# A Nanobody on a DUF2750 Domain-Containing Protein

The binder, a nanobody, covered a two-part surface on its target, a DUF2750 domain-containing protein from Exiguobacterium. On one side, a loop ran into a strand and exposed its backbone for hydrogen bonding. On the other, a helical stretch presented hydrophobic side chains beside several aspartates. All structures and binding outcomes described here were predicted by computation, and none was measured in an assay.

Target sequence: MFINKEQSAEQAELFLETVLETGAVYGLSKFEQSGWTNCPSNQEESDVLLFFSSKSAAKALQTKEWADYHLIRLDLDLFMDGWLPNMIDDGLYCGLDWGPELVGLELDPENVLADLEGSHDSGAS

Starting nanobody: EVQLVESGGGLVQTGDSLRLSCAASGSTISNYRAAWFRQAPGKQRELVARVNSKGETHYADFAKVRFTISRDTAKQTVYLQMSSLRPEDTAVYYCAVFQRLSLYWGQGTQVTVSS

Predicted starting complex, target first:
Amino acid sequence: MFINKEQSAEQAELFLETVLETGAVYGLSKFEQSGWTNCPSNQEESDVLLFFSSKSAAKALQTKEWADYHLIRLDLDLFMDGWLPNMIDDGLYCGLDWGPELVGLELDPENVLADLEGSHDSGAS
Amino acid sequence: EVQLVESGGGLVQTGDSLRLSCAASGSTISNYRAAWFRQAPGKQRELVARVNSKGETHYADFAKVRFTISRDTAKQTVYLQMSSLRPEDTAVYYCAVFQRLSLYWGQGTQVTVSS
Repeated sequence: MFINKEQSAEQAELFLETVLETGAVYGLSKFEQSGWTNCPSNQEESDVLLFFSSKSAAKALQTKEWADYHLIRLDLDLFMDGWLPNMIDDGLYCGLDWGPELVGLELDPENVLADLEGSHDSGAS
Repeated sequence: EVQLVESGGGLVQTGDSLRLSCAASGSTISNYRAAWFRQAPGKQRELVARVNSKGETHYADFAKVRFTISRDTAKQTVYLQMSSLRPEDTAVYYCAVFQRLSLYWGQGTQVTVSS
């Protein structure tokens, strides 16, 4: 299944709006502190880390090889100040709210962080 | 797997200094990425400082002048030097280490600054 560019951009934008409103990001991890859910990038010899705006979106991927993975909740600040900078340093990509088909935009974490900071900081000042 | 242990917290007076330490054990980590976060009662956890694999640092605005993050790669230890402490710095301070697909946390160390 292929998601067209407009639908994929709208999906990523909705993720950002949702996490800014709720303050939470979800994912799956093999262990509570290690083994975050990922897949190979189609763009580069690197990986795409998977993040979700809701528990239900993350649980939808809790099948097959990921059936026994832990559902993890991140505070938005931990995502922005910890995970995204780490991924920038490692050259990793973001997959935001991908479905079980594992098809979607592979986003640059630097751009994701910039978009979140633009909205998040305006509320804090 | 990596295990983190913070130390150096305690009860101090306004204007005092403290040095927090975070020792990593279990697996050997070279050029690791580390951060200090803090959580005050009734508030969300917030970044204090981080250091990346190249040794570049970043500080939250409140920490920029008064706090210094550093690391000793040989000892697998990261430090937070805090000076000119204020009551609003009262929080549990957490060490975090990032390793590609992993985020490891320490148990936290309490810092209490009395007026």

Residues are numbered sequentially along each chain, without an antibody numbering scheme. Each trial made one or more replacements in the incumbent, the best design up to that point.

## 1. Y104→R

Binder Y104, in the third complementarity-determining region (CDR3), lay against Q33 and S34 of the target loop. The Y104→R variant was predicted to perform worse than the incumbent and was set aside. Arginine formed a hydrogen bond to S34, which apparently did not make up for the lost packing of the ring.

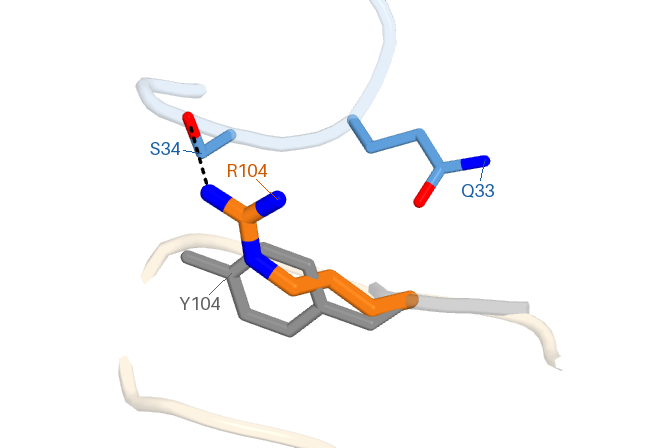
Y104→R beside target Q33 and S34, with the old side chain in gray, the new one in orange and target residues in blue. The close-ups each come from a single predicted structure, whose polar contacts are dashed; some don't hold up in repeat predictions, and the text doesn't count them.

## 2. S102→R

Binder S102, also in CDR3, rested on target S34. With S102→R, the modelled grip on the target loosened greatly, and serine was kept. The variant could not be placed reliably, so no contacts were available to explain the loss.

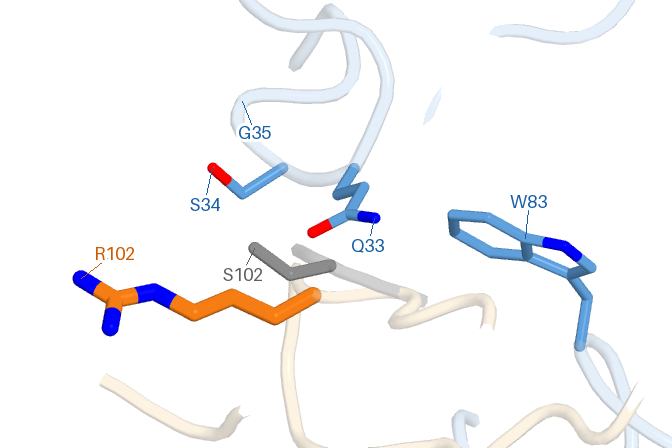
S102→R with target Q33, S34, G35 and W83.

## 3. R100→G

In CDR3, binder R100 formed a salt bridge with target D47, leaned on L92 and made a backbone hydrogen bond to N86. Compared with the incumbent, the R100→G variant was judged far worse in predicted binding and was discarded. The backbone bond survived, but the side-chain contacts vanished, and binder Y104 left target Q33. Losing a charge partner for D47 probably mattered, and glycine may also have made the loop too flexible.

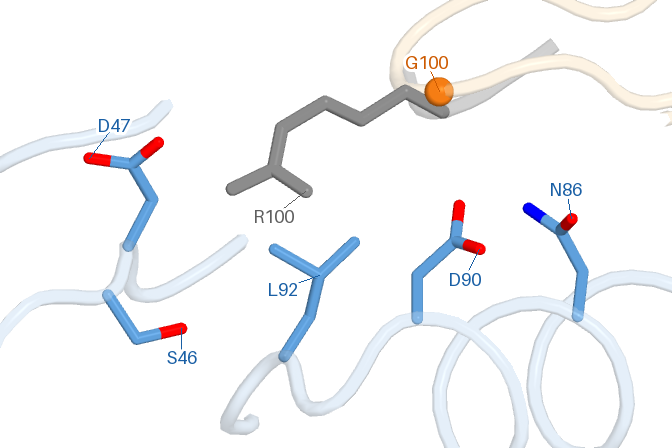
R100→G with target S46, D47, N86, D90 and L92.

## 4. S53→V/R100→T

Binder S53, in CDR2, hydrogen-bonded to target D89 through both backbone and side chain, while binder R100 paired with target D47. The S53→V/R100→T variant was predicted to perform far worse than the incumbent, which stayed. Valine found no lasting contact, and threonine only grazed target L49, W83, N86, D90 and L92. Both replacements removed polar links to aspartates, so the loss could not be assigned to either alone.

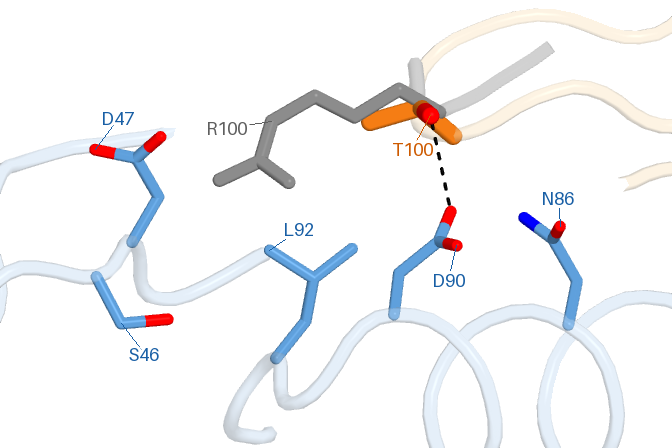
R100→T with target S46, D47, N86, D90 and L92.

## 5. R33→Y

Binder R33, in CDR1, faced the target's helical stretch, hydrogen-bonding to N86 and forming salt bridges with D89 and D90. The computed grip of the R33→Y variant loosened sharply, and the replacement was dropped. No dependable pose emerged. Tyrosine may have been a poor partner for the aspartates, but there were no contacts to confirm this.

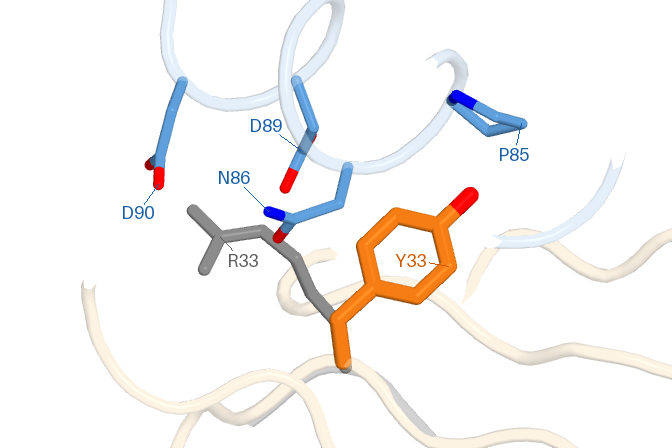
R33→Y, laid onto the earlier design's pose, with target P85, N86, D89 and D90.

## 6. R33→H/S102→Y

This trial replaced both binder R33, the partner of target D89 and D90, and binder S102, which touched target S34. The predicted binding of R33→H/S102→Y was judged about equivalent, and the incumbent remained.

Histidine lay against target P85 and N86 and hydrogen-bonded to the backbone of D81, while tyrosine covered S34 and G35. Among other shifts, binder L103 lost its backbone bond to target Q33, and binder W105 gained a hydrogen bond to that residue. Gains and losses seemed to balance, although neither replacement was isolated here.

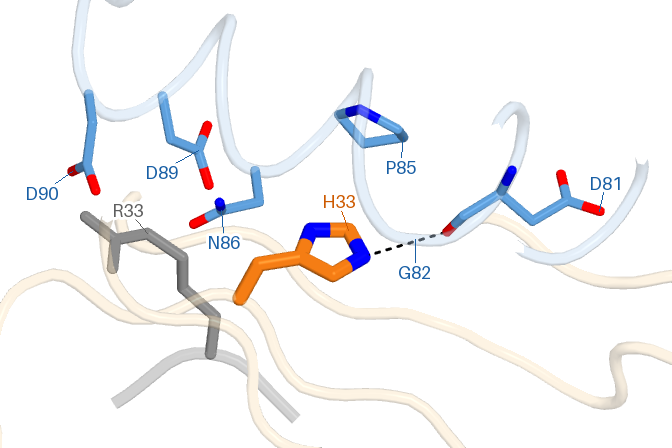
R33→H with target D81, G82, P85, N86, D89 and D90.

## 7. L101→I

Binder L101, in the middle of CDR3, paired its backbone with those of target G35 and W36 and set its side chain against N38 and L49. The L101→I variant was predicted to perform better and became the incumbent.

Isoleucine kept these interactions and added packing against G35. Binder S102 gained a hydrogen bond to the G35 backbone and binder N52 reached target D89, although some packing on target N86 and Q33 was lost. A differently shaped hydrophobic side chain probably seated the loop more closely.

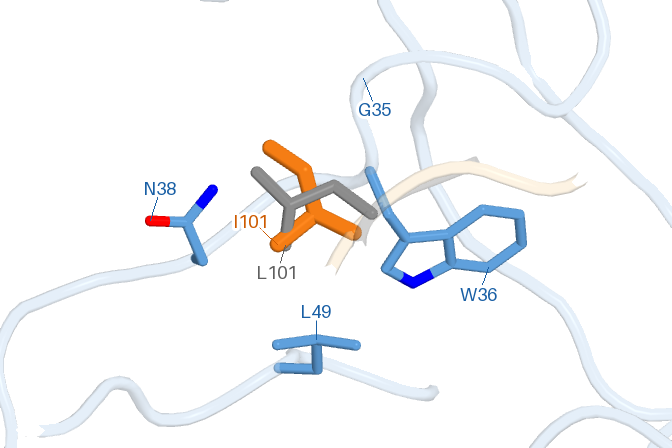
L101→I with target G35, W36, N38 and L49.

## 8. Q99→D/I101→F

In CDR3, binder Q99 had no persistent target contact, whereas I101 touched target G35, N38 and L49. The modelled grip of Q99→D/I101→F tightened, and both replacements were carried forward.

Phenylalanine preserved the backbone pairing and extended the packing to target D47. Binder R33 and Y104 regained their packing on target N86 and Q33, respectively, and binder F37 met target D81. The larger ring plausibly filled the site more fully, but D99, though it made no steady contact, could have contributed indirectly.

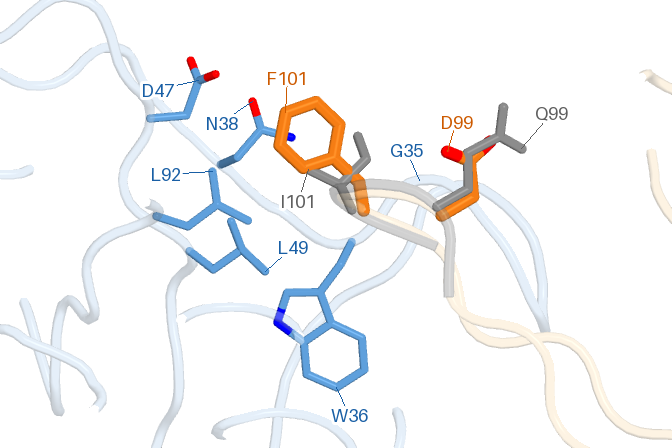
Q99→D/I101→F with target G35, W36, N38, D47, L49 and L92.

## 9. R33→F/R50→N

Binder R33 formed salt bridges with target D89 and D90, and binder R50, in CDR2, rested on target P85. Set against the incumbent, R33→F/R50→N was judged far worse in computed binding and was not kept. The nanobody adopted a different pose, with F33 on target G82 and N50 just brushing L78. Removing both arginines may have left too little polar chemistry to orient it on the acidic helix.

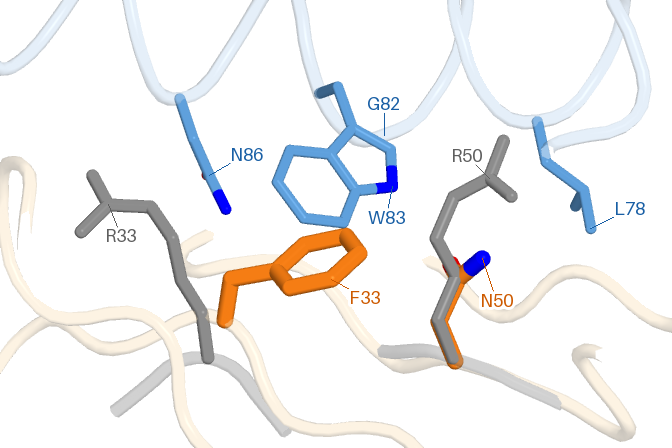
R33→F/R50→N, with the old binder laid onto the new pose, beside target L78, G82, W83 and N86.

## 10. N31→G/S102→R

Binder N31, in CDR1, made only glancing contact with target D90, while binder S102 sat against target S34. The N31→G/S102→R variant was predicted to perform far worse, and the incumbent stood. It had no reliable pose. The resemblance to trial 2 cast suspicion on the arginine, but the effect of the glycine remained unknown.

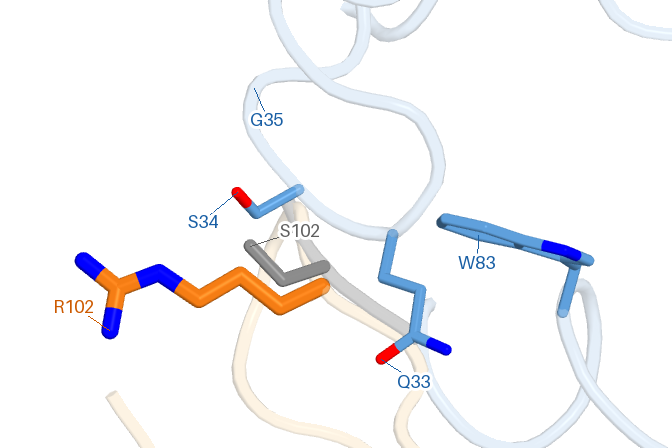
S102→R beside target Q33, S34, G35 and W83.

## 11. Y104→V

The ring of binder Y104 spanned target Q33 and S34. With Y104→V, the predicted grip loosened greatly, so tyrosine stayed. Valine reached only Q33, and across the interface target D90 lost its packing with binder R33 and a salt bridge with binder R100. Together with trial 1, this suggested that a broad ring here helped to steady CDR3.

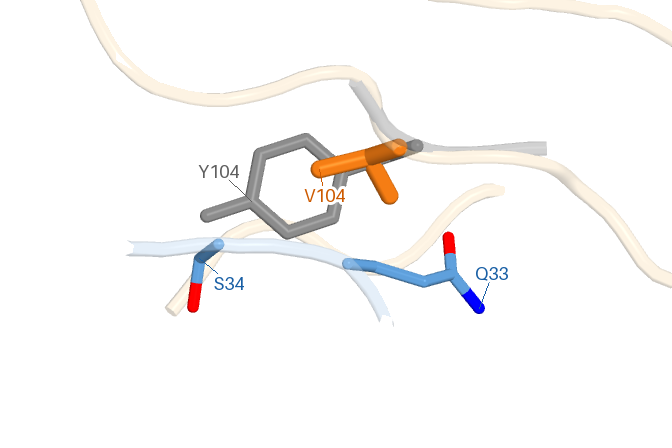
Y104→V with target Q33 and S34.

## 12. F101→Y

Binder F101 nestled among target G35, N38, D47 and L49. The predicted binding of F101→Y was judged far worse, and phenylalanine was retained. No trustworthy pose was available to show why. Since the only addition was a hydroxyl, a site that accepted leucine, isoleucine and phenylalanine may have lacked the room or a bonding partner for a polar tip.

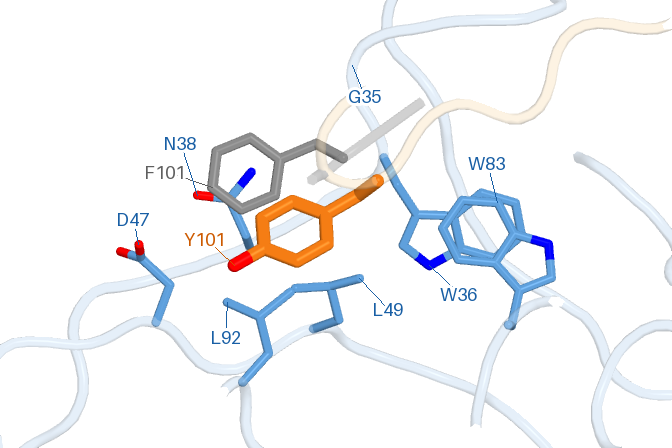
F101→Y, laid onto the earlier design's pose, with target G35, W36, N38, D47, L49, W83 and L92.

## 13. F98→Y

Binder F98, in CDR3, lay on G82 and N86 of the target helix. The F98→Y variant was predicted to perform worse than the incumbent and was set aside. Tyrosine touched target W83 and N86 and hydrogen-bonded to D90, and binder R50 gained a salt bridge with target D81. However, binder R33 lost its packing on D89 and D90, as did N52 on D89. The new bond seemed to come at the expense of neighbouring contacts.

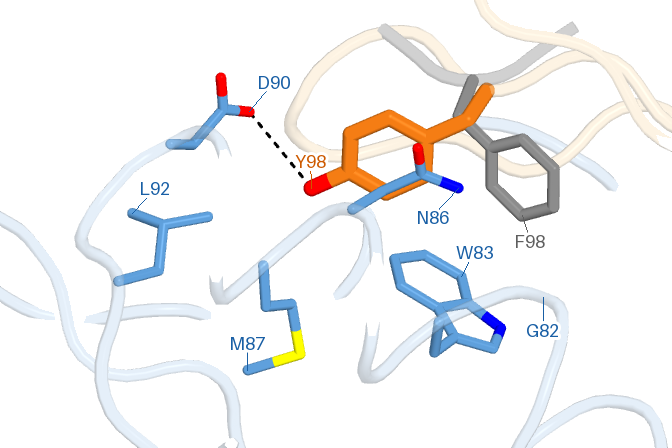
F98→Y with target G82, W83, N86, M87, D90 and L92.

## 14. R50→A

From CDR2, binder R50 leaned on target P85. The computed grip of R50→A loosened, and arginine was kept. Alanine made no steady contact. Binder R33 now touched P85, but gave up its packing on target D89 and D90 and its salt bridge with D90. The long side chain at position 50 had probably both covered the proline and supported its neighbour.

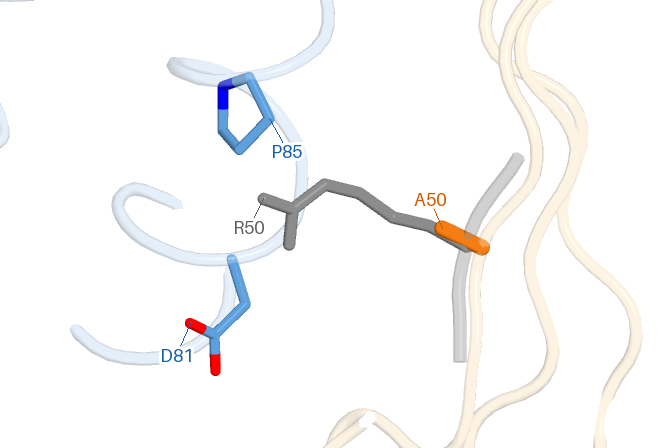
R50→A with target D81 and P85.

## 15. R33→Y/S102→A

Binder R33 engaged target N86, D89 and D90, and binder S102 adjoined target S34. In predicted binding, R33→Y/S102→A was judged worse than the incumbent and went no further. Alanine still touched S34, and tyrosine lay across target P85, N86 and D89. The salt bridges from position 33 were gone, as was that between binder R100 and target D90. Leaving D90 without these partners was a plausible cost, although the alanine might also have contributed.

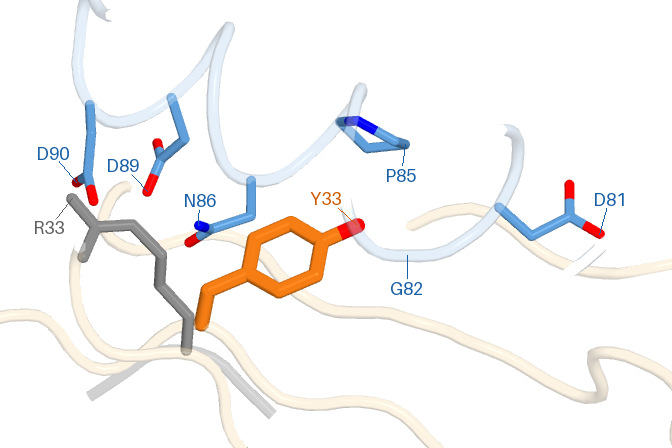
R33→Y with target D81, G82, P85, N86, D89 and D90.

## 16. R33→H

Binder R33, which touched target N86 and formed salt bridges with D89 and D90, was now replaced by histidine alone. The R33→H variant was predicted to perform better and became the incumbent.

Histidine kept the packing on those residues and hydrogen-bonded to D90. Binder R50 gained a salt bridge with D89 and a hydrogen bond to N86, while binder S53 lost its bonds to D89. The compact polar ring apparently allowed a division of labour, with H33 serving one aspartate and R50 the other.

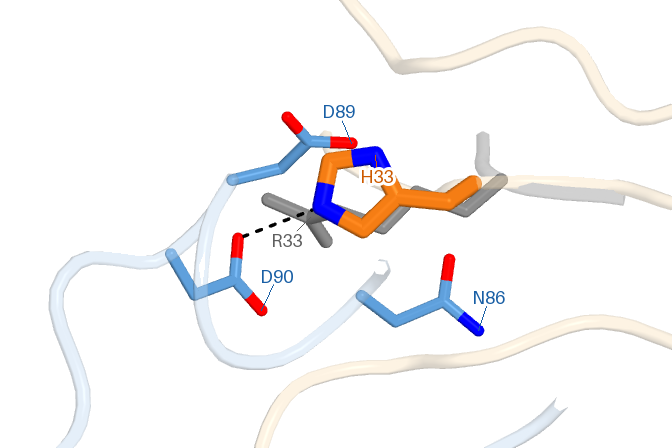
R33→H with target N86, D89 and D90.

## 17. R50→E/L103→Y

Binder R50 now contacted target P85, N86 and D89. Binder L103, in CDR3, paired its backbone with that of target Q33 and lay against G82 and W83. The modelled grip of R50→E/L103→Y loosened drastically, and neither replacement was kept. Without a credible pose, the cause remained open: glutamate may have been repelled by D89, tyrosine may have crowded the helix, or both.

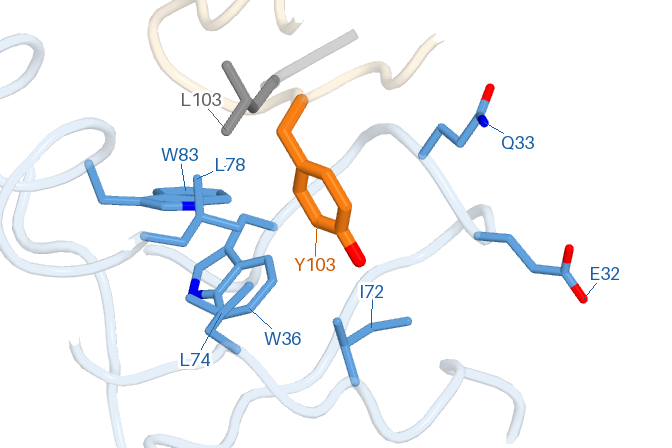
L103→Y with target E32, Q33, W36, I72, L74, L78 and W83.

## 18. L103→I

Binder L103, which rested on target G82 and W83, was exchanged for its isomer. The predicted binding of L103→I was judged worse, so leucine remained. Isoleucine kept the backbone bond to target Q33 and the contact with W83 but lost G82. Binder F98 shifted from W83 to G82, and binder R50 lost its hydrogen bond to target N86. Leucine's branching probably fitted this part of the helix more closely.

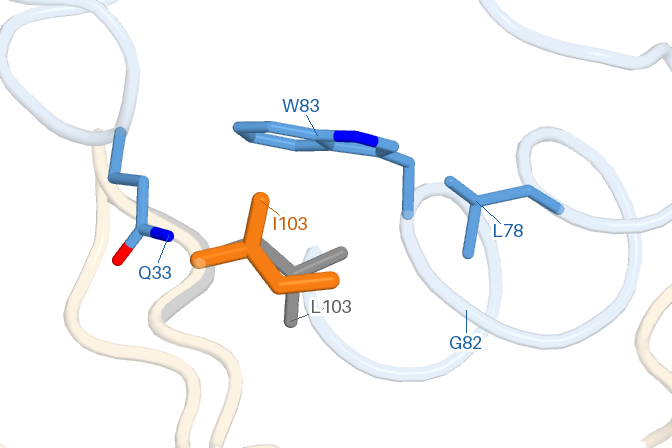
L103→I with target Q33, L78, G82 and W83.

## The resulting design

The best design was the incumbent from trial 16, which differed from the start by R33→H/Q99→D/L101→F. Its predicted binding was far better than that of the starting nanobody, and its interface was modelled with confidence.

Final sequence: EVQLVESGGGLVQTGDSLRLSCAASGSTISNYHAAWFRQAPGKQRELVARVNSKGETHYADFAKVRFTISRDTAKQTVYLQMSSLRPEDTAVYYCAVFDRFSLYWGQGTQVTVSS

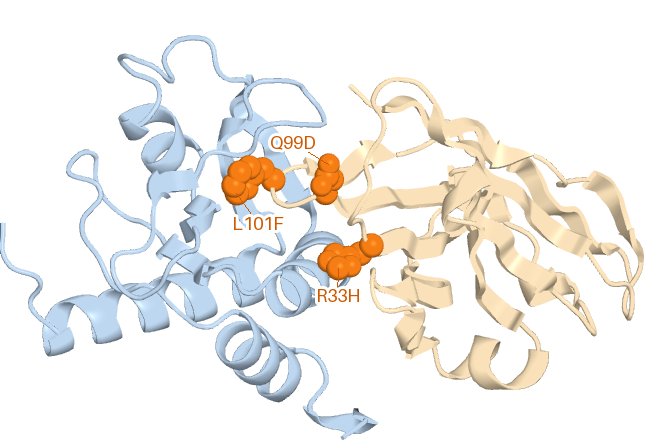
The final complex, with the target in pale blue, the binder in pale orange and the side chains that differ from the start as orange spheres.

## What the target wants from a binder

The predictions favored a CDR3 whose backbone paired with target Q33, G35 and W36 through binder positions 101 and 103. Position 101 called for a nonpolar side chain, with phenylalanine doing best, though only tested together with D99. Around it, the preferred residues were phenylalanine at 98 and leucine at 103 against the target helix, arginine at 100 opposite target D47, and tyrosine at 104 on the target loop. Binder framework residues F37, L47 and W105 covered target L78 and D81 but were never varied.

At target D89 and D90, the predictions favored complementary polar partners: histidine at binder position 33, supported by arginine at 50. They disfavored tyrosine at 33, arginine at 102, loss of the ring at 104, and short side chains at 50 or 100. Even conservative replacements, such as a hydroxyl added at 98 or 101 or a branch moved at 103, weakened predicted binding.